Student: The target is a MurR/RpiR family transcriptional regulator from Pediococcus pentosaceus.

Target sequence: MKNILFTLSNDFEKFSRSEQKVARFMIDYPREVIQMNAEEISDRTQVSPATVVRLAKKICKSGLPGLKIQVASEIKVDDSLYTEVNPSDDLDVMKHKLEFRISHAIGQTNQILLKNDVKKATDIVEQALDEYIANFEEIYGISLDPIQRKKFAYWLAITLERSQITLLNIKSAKKQIINNDPNFDLMWQWNKKGELTLNQDELYFLYQVIYVFGIIDGNPNYENSYALAHQKNQTHAYQAVMNLALVIKKTFNFQLGTTDLELMFNFIAFHERSTFFMEILTCFSTVPT

Starting minibinder: MSKRVKSLISFIAFLAKNAKTKKQRELVKFLKELLLRILRENFGYSESGLRFVEREFERRIRR

The predicted pose of the binder on its target:
């Protein structure tokens, strides 16, 4: 009845430290949770099975079994919403579909205001976005082409508007991957220089956007750093690309060397884009008033 | 067409130019079909967009 994943995120700070470990796991791995019993969750979270049962009962009257049924229902609804949003190269189509999904996730009180404010703010925000984008180019030491610039401006505008209304809770597994990229520090420097005041989860979100949607494409230092972060974490995307590289090596009898790291990046980023909307739309929660 | 898609097309075309055995040509065919399927299903490419990608493969193989 109530959205369990939202409740876990919204009430997170109210839980005990042990309950927070369980809540974090449920938020980050809902597809695994629905297939696990209390003992299995206890083993993964390093808390007692009693803690798992207690949190589940606190959130869902029927306990863990009811919680799992409700989470499964929530995942199914979220998948349906995500499958209608295809990551297109066409910026106008992507913008339209993303505006629709964001408006749905934000709620109803600001929907008309957000749409009208986005149009009016687009003229003002495009001028302010030019300064933010110039700061980004300066800090990253790169030059965005017109398509990359439009994509970044669009995602940044959405982030600035949405962050005032909804809270992102980026999954811990994703943060771990990004933390292994030392170039993530440049997102913090950019945030500070422009005085954007974005919180940590928004910076993790924008980091993914700049790689997944090709905003950083053609810049080997950043592409290689991204691929290395996936390697260090032995991500499913990295492993899939390595298996493909091995098949290519055996079939053509040549070795992919360091000069092929751009290829590794492109395949990893290509894989990540295919799942981006499904993953990120489960991270939204209501901003506390 | 994005720089990432252009890079993937270039790599697969490179493999196609160097394919001498049946197994190598079969792998190239698989990679091309995989890319086109992902572009259609996940990236929303139209049939005209996919035909443009196929023409780009042919152009790069002839170089």
């Amino acid at each position: 009845m109530k959205n369990i994943l939202f409740t876990l995120s919204n009430d997170f700070e109210k839980f005990s430290r042990s309950e927070q470990k369980v809540a974090r796991f449920m938020i980050d791995y809902p597809r695994e949770v629905i297939q696990m019993n209390a003992e299995e969750i206890s083993d993964r979270t390093q808390v007692s099975p009693a803690t798992v049962v207690r949190l589940a009962k606190k959130i869902c009257k029927s306990g863990l079994p009811g919680l799992k049924i409700q989470v499964a229902s929530e995942i199914k609804v979220d998948d349906s919403l995500y499958t209608e949003v295809n990551p297109s190269d066409d910026l106008d189509v992507m913008k339209h579909k993303l505006e629709f999904r964001i408006s749905h996730a934000i709620g109803q009180t600001n929907q008309i205001l957000l749409k009208n404010d986005v149009k009016k703010a687009t003229d003002i925000v495009e001028q302010a976005l030019d300064e933010y984008i110039a700061n980004f180019e300066e800090i990253y030491g790169i030059s965005l082409d017109p398509i990359q610039r439009k994509k970044f401006a669009y995602w940044l505008a959405i982030t600035l508007e949405r962050s005032q209304i909804t809270l992102l809770n980026i999954k811990s597994a994703k943060k771990q991957i990004i933390n292994n990229d030392p170039n993530f520090d440049l997102m913090w420097q950019w945030n500070k220089k422009g005085e954007l005041t974005l919180n940590q989860d928004e910076l993790y979100f924008l980091y993914q956007v700049i790689y997944v949607f090709g905003i950083i494409d053609g810049n080997p230092n950043y592409e290689n750093s991204y691929a290395l972060a996936h390697q260090k974490n032995q991500t499913h995307a990295y492993q899939a690309v390595m298996n493909l590289a091995l098949v290519i090596k055996k079939t053509f009898n040549f070795q992919l060397g360091t000069t092929d790291l751009e290829l590794m990046f492109n395949f990893i980023a290509f894989h990540e884009r295919s799942t981006f909307f499904m993953e990120i739309l489960t991270c939204f929660s209501t901003v506390p008033t | 067409m994005s720089k990432r898609v252009k890079s993937l097309i270039s790599f697969i075309a490179f493999l196609a130019k160097n394919a001498k055995t049946k197994k190598q040509r079969e792998l190239v065919k698989f990679l091309k079909e995989l890319l086109l399927r992902i572009l259609r299903e996940n990236f929303g490419y139209s049939e005209s967009g996919l035909r443009f990608v196929e023409r780009e493969f042919e152009r790069r193989i002839r170089r």

Tutor: Every structure and binding effect discussed here is computed rather than measured.

Student: The first step mutates binder Arg4 to Phe and Tyr45 to Val. What do the original residues touch, and what happens?

Tutor: Arg4, on helix 1, hydrogen-bonds to the target backbone at Tyr211 and Val212, forms a salt bridge with Asp217 and lies against Asn266 and Phe270. Binder Tyr45, in a loop, has no lasting contact. The pair is predicted to destabilize the complex. No reliable binding arrangement emerges, so lost arginine bonds are only a plausible cause.

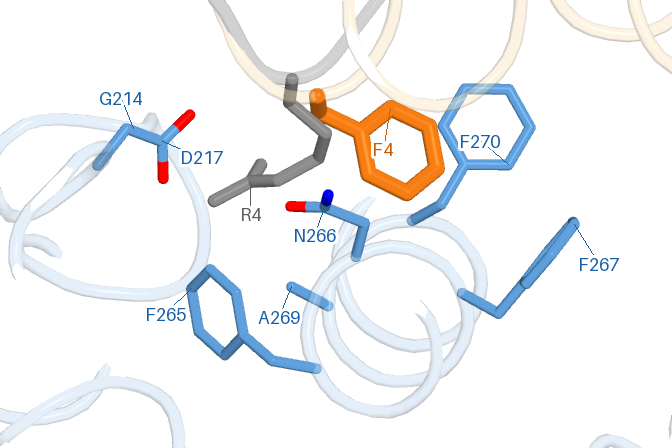
Arg4 to Phe, with the old side chain gray, the new one orange and target residues, including Asp217 and Phe270, blue. Here and below, any dashes link polar atoms that lie close in one sampled model; the text counts only contacts that most of the models share.

Student: What about binder Asn42 to His, on helix 2 against target Ser274?

Tutor: The modelled interface is about as good as before, so the parent sequence, our best so far, stays. The binder shifts and its Lys3 leaves target Gly218, but histidine still meets Ser274, apparently filling the same role.

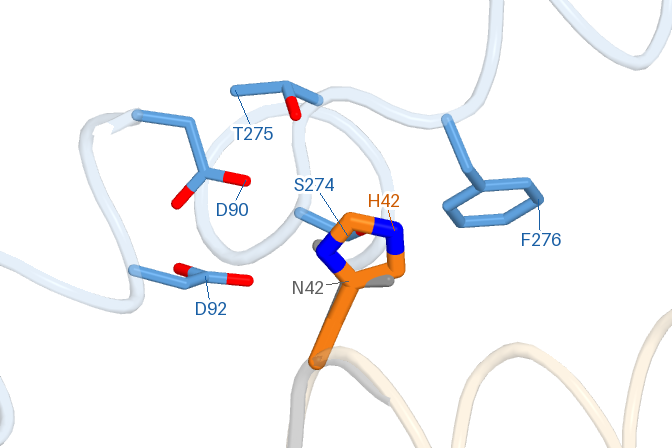
Asn42 to His, with target Ser274, Thr275 and Phe276.

Student: Suppose the binder takes Arg4 to Leu, Leu15 to Met and Leu35 to Ser.

Tutor: Besides Arg4's polar network, this involves Leu15, which touches target Ile248, Phe252 and Phe254, and Leu35, which touches target Phe270. The modelled interface deteriorates sharply, and the binder cannot be placed with confidence. Removing hydrogen bonds and hydrophobic packing together may be responsible, but no mutation can be singled out.

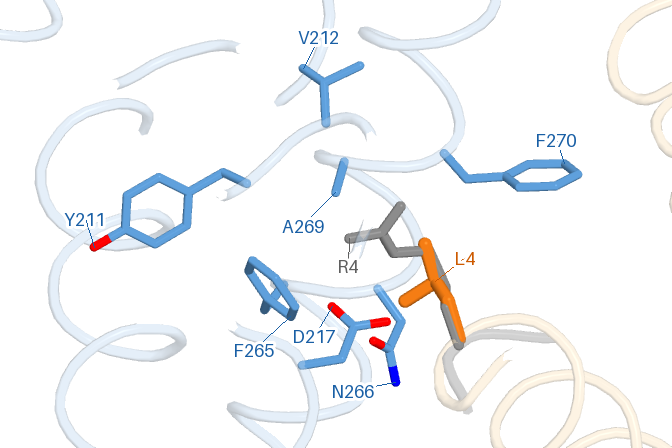
Arg4 to Leu, with target Tyr211, Val212 and Asp217.

Student: And binder Phe11 to Arg with Gly44 to Ser?

Tutor: Phe11, on helix 1, rests on target Ile248, Leu256 and Leu263, while Gly44 sits in a loop without a regular partner. This step is predicted to destabilize the complex. The new contacts are uncertain, though burying a charge in that hydrophobic patch would probably be costly.

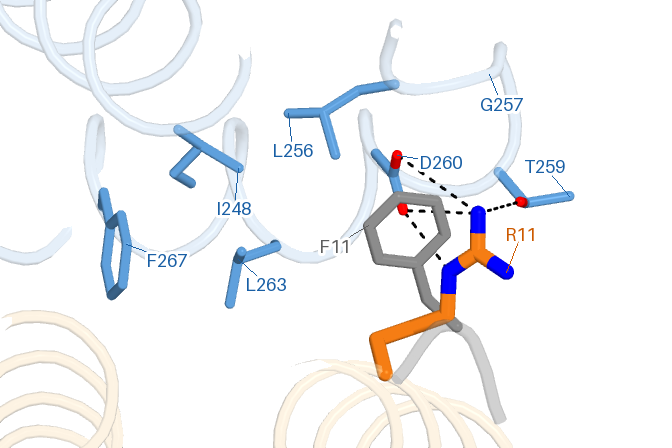
Phe11 to Arg, with target Ile248, Leu256 and Leu263.

Student: How do binder Arg4 to Lys and Ser7 to Glu fare?

Tutor: Arg4 holds the target's backbone and Asp217, and Ser7 hydrogen-bonds to target Asn266. With both replaced, the modelled interface deteriorates, leaving no dependable placement. Lysine keeps the charge but may miss the hydrogen bonds of arginine's broad tip, and glutamate might be unwelcome near the target's acidic residues.

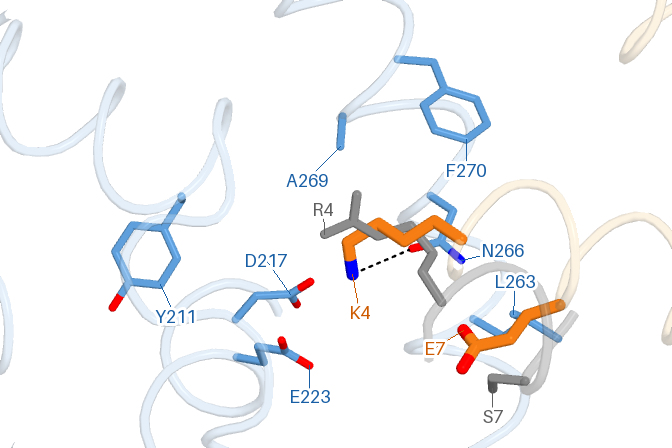
Arg4 to Lys and Ser7 to Glu, with target Asp217, Glu223 and Asn266.

Student: What happens with binder Leu34 to Trp and Phe43 to Tyr, both on helix 2?

Tutor: Leu34 has no consistent contact, and Phe43 lies against target Phe270 and Arg273. The pair is predicted to stabilize the complex and enters the parent sequence. Trp34 reaches target Phe267 and Phe270, Tyr43 keeps the old partners, and the binder shifts, its Lys3 gaining a salt bridge with target Glu262. The large tryptophan ring plausibly covers more hydrophobic surface, although neither mutation is tested alone.

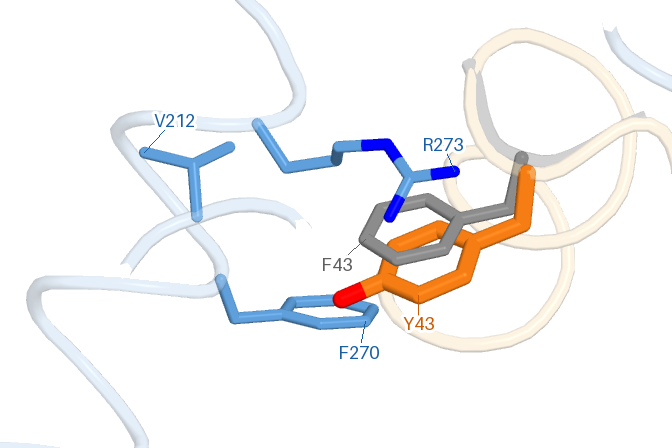
Phe43 to Tyr, with target Val212, Phe270 and Arg273.

Student: Next come binder Leu8 to Ile, Ile38 to Asn and Asn42 to His.

Tutor: Leu8 touches target Asn266, Phe267 and Phe270, and Ile38 touches target Phe270 and Ser274. Asn42 now hydrogen-bonds with target Arg273 and Ser274. The modelled interface improves, and all three carry forward. In the shifted complex, Ile8 keeps both phenylalanines and Asn38 keeps Phe270. His42 retains the backbone bond to Arg273 and touches Ser274 without bonding to it. These contacts do not explain the gain.

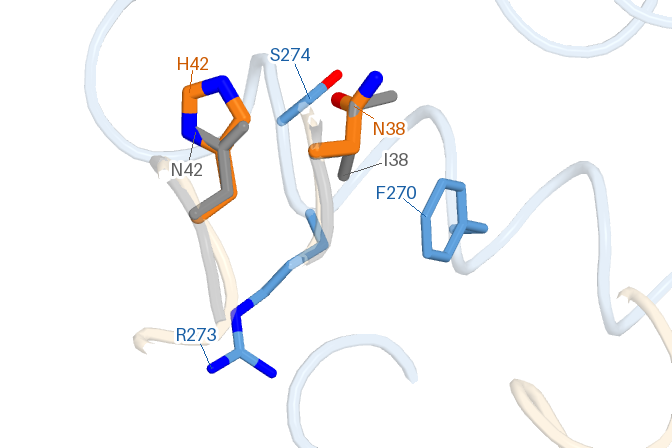
Asn42 to His and Ile38 to Asn, with target Phe270, Arg273 and Ser274.

Student: Binder Lys3 now forms salt bridges with target Glu223 and Glu262. What does Lys3 to Arg do?

Tutor: Predicted stability is essentially unchanged, and lysine stays. Arginine makes the same bridges, suggesting that either positive side chain serves, while binder His42 loses its backbone bond to target Arg273.

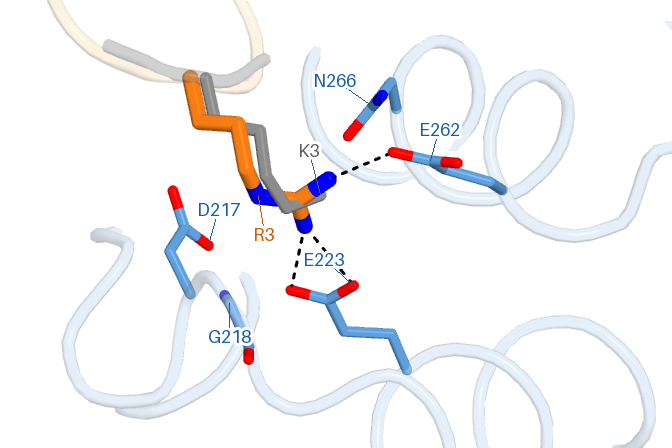
Lys3 to Arg, with target Glu223 and Glu262.

Student: And binder Phe11 to Leu, where the ring now contacts target Ile248, Phe254, Leu256, Leu263 and Phe267?

Tutor: That mutation is predicted to stabilize the complex, so it joins the parent sequence. Leucine touches only target Leu256 and Phe267. As the binder moves, its Trp34 and Leu39 lose some packing, but its Arg4 is no longer close to the like charge of target Arg273. Perhaps a smaller side chain lets the helix settle better, provided it stays hydrophobic, unlike the earlier arginine.

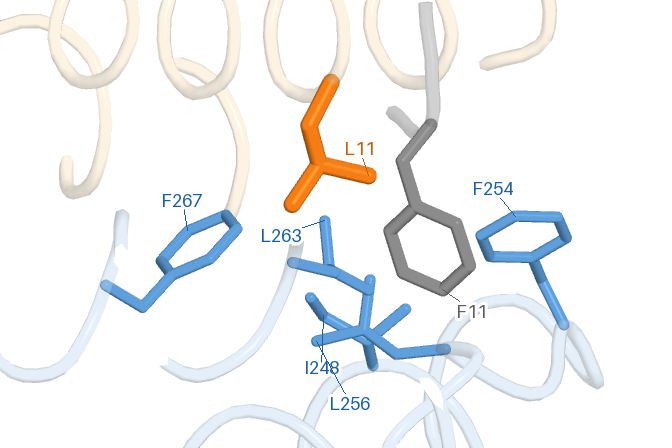
Phe11 to Leu, with target Leu256, Leu263 and Phe267.

Student: What follows from binder Lys3 to Gln with Arg4 to Met?

Tutor: Lys3 pairs with target Glu223, and Arg4 still bonds to target Tyr211, Val212 and Asp217. Here the modelled interface deteriorates. Gln3 touches Asp217 and bonds to it through its own backbone, while Met4 merely rests against target Asn266 and Ala269. Packing probably cannot replace the lost salt bridges and hydrogen bonds.

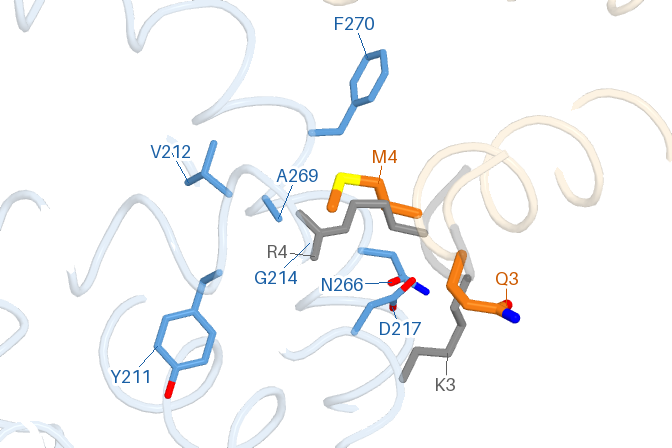
Lys3 to Gln and Arg4 to Met, with target Tyr211, Val212 and Asp217.

Student: Consider binder Lys6 to Leu, His42 to Tyr and Phe52 to Glu.

Tutor: Lys6 has no persistent partner, His42 meets target Arg273 and Ser274, and Phe52, on helix 3, touches target Val85. The modelled interface holds roughly level, so none is kept. Leu6 stays free, Tyr42 preserves histidine's contacts and Glu52 loses Val85. Gains elsewhere, including a hydrogen bond from binder Lys3 to target Asn266, may compensate.

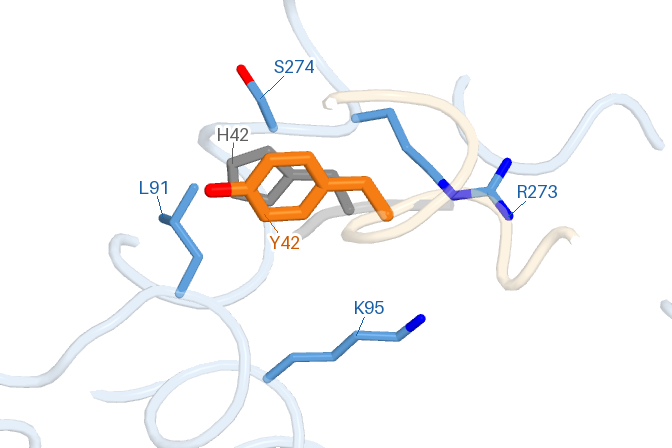
His42 to Tyr, with target Arg273 and Ser274.

Student: What about binder Lys3 to Arg, Lys6 to Leu and His42 to Asn?

Tutor: Lys3 starts paired with target Glu223, Lys6 is free, and His42 meets target Arg273 and Ser274. Predicted stability hardly moves, and the parent sequence stands. Arg3 adds a bridge to target Glu262, Leu6 finds no partner and Asn42 keeps the same contacts. The extra bridge may be worth little because water competes for charged groups.

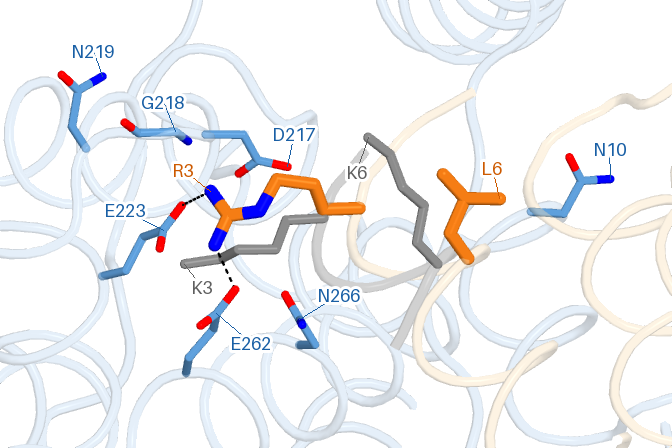
Lys3 to Arg and Lys6 to Leu, with target Glu223 and Glu262.

Student: How about binder Tyr43 to Asn with Gly44 to Leu?

Tutor: Tyr43 lies against target Phe270 and Arg273, while Gly44 just grazes target Asp90. The combination is predicted to destabilize the complex. Asn43 hydrogen-bonds to Arg273 but loses Phe270, as does binder Arg4, and Leu44 makes no lasting contact. The ring's packing may matter more than the new bonds, though replacing a flexible glycine could also strain the loop.

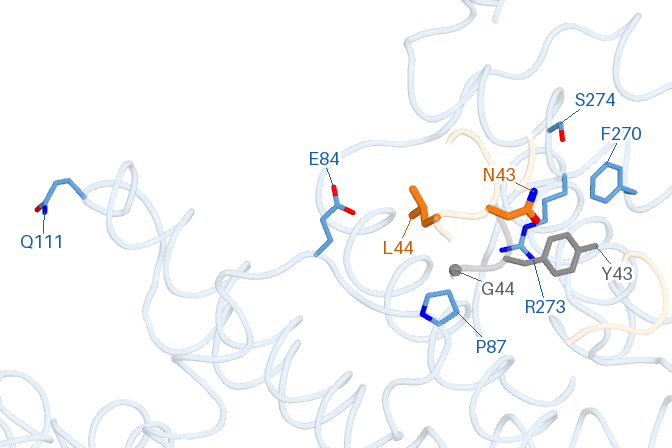
Tyr43 to Asn and Gly44 to Leu, with target Phe270, Arg273 and Ser274.

Student: And binder Lys6 to Ile, Arg37 to Glu and His42 to Asn?

Tutor: Of these, only His42 steadily engages the target, at Arg273 and Ser274. The modelled interface neither improves nor deteriorates appreciably, so nothing carries forward. Asn42 reproduces those contacts, while Ile6 and Glu37 remain unengaged, which probably explains the tolerance.

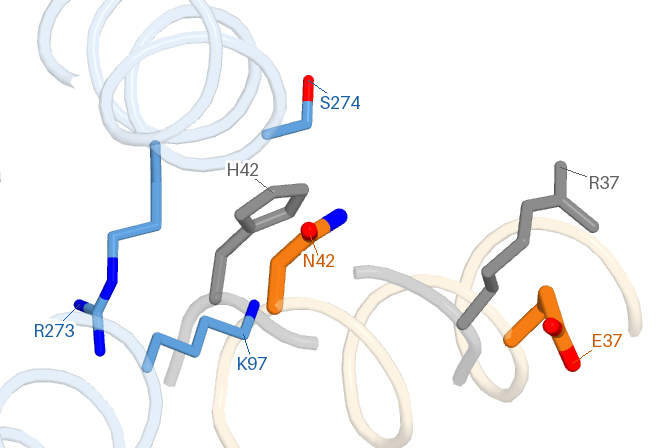
His42 to Asn and Arg37 to Glu, with target Lys97, Arg273 and Ser274.

Student: Which design comes out best?

Tutor: The one carrying Leu8 to Ile, Phe11 to Leu, Leu34 to Trp, Ile38 to Asn, Asn42 to His and Phe43 to Tyr. Its modelled interface improves greatly on the start and is predicted with confidence.

Its sequence: MSKRVKSIISLIAFLAKNAKTKKQRELVKFLKEWLLRNLREHYGYSESGLRFVEREFERRIRR

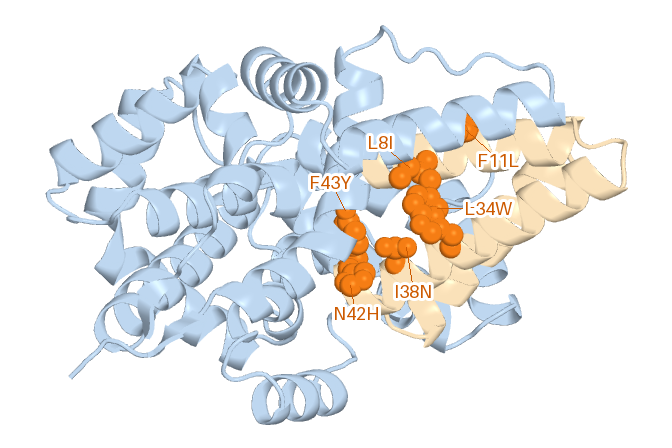
The whole final complex, with the target pale blue, the binder pale orange and side chains that differ from the start as orange spheres.

Student: So what does this target want from a binder?

Tutor: The predictions favor arginine at binder position 4, bonding to the target's Asp217 and its backbone at Tyr211 and Val212. Every replacement fares worse, though always alongside other mutations. At position 3, either lysine or arginine can pair with target Glu223.

They also favor hydrophobic cover. Binder Ile8, Trp34, Leu35 and Tyr43 surround target Phe270, while binder Leu15 and Leu27 cover target Ile248 and Phe252. At position 11, leucine over phenylalanine is the only gain traced to a single mutation. Position 42 accepts histidine, asparagine or tyrosine, and positions 6 and 37 appear permissive.

The combined mutations suggest avoiding a charge at binder position 11, small polar residues at 35 or 43, and any loss of Arg4, even to lysine.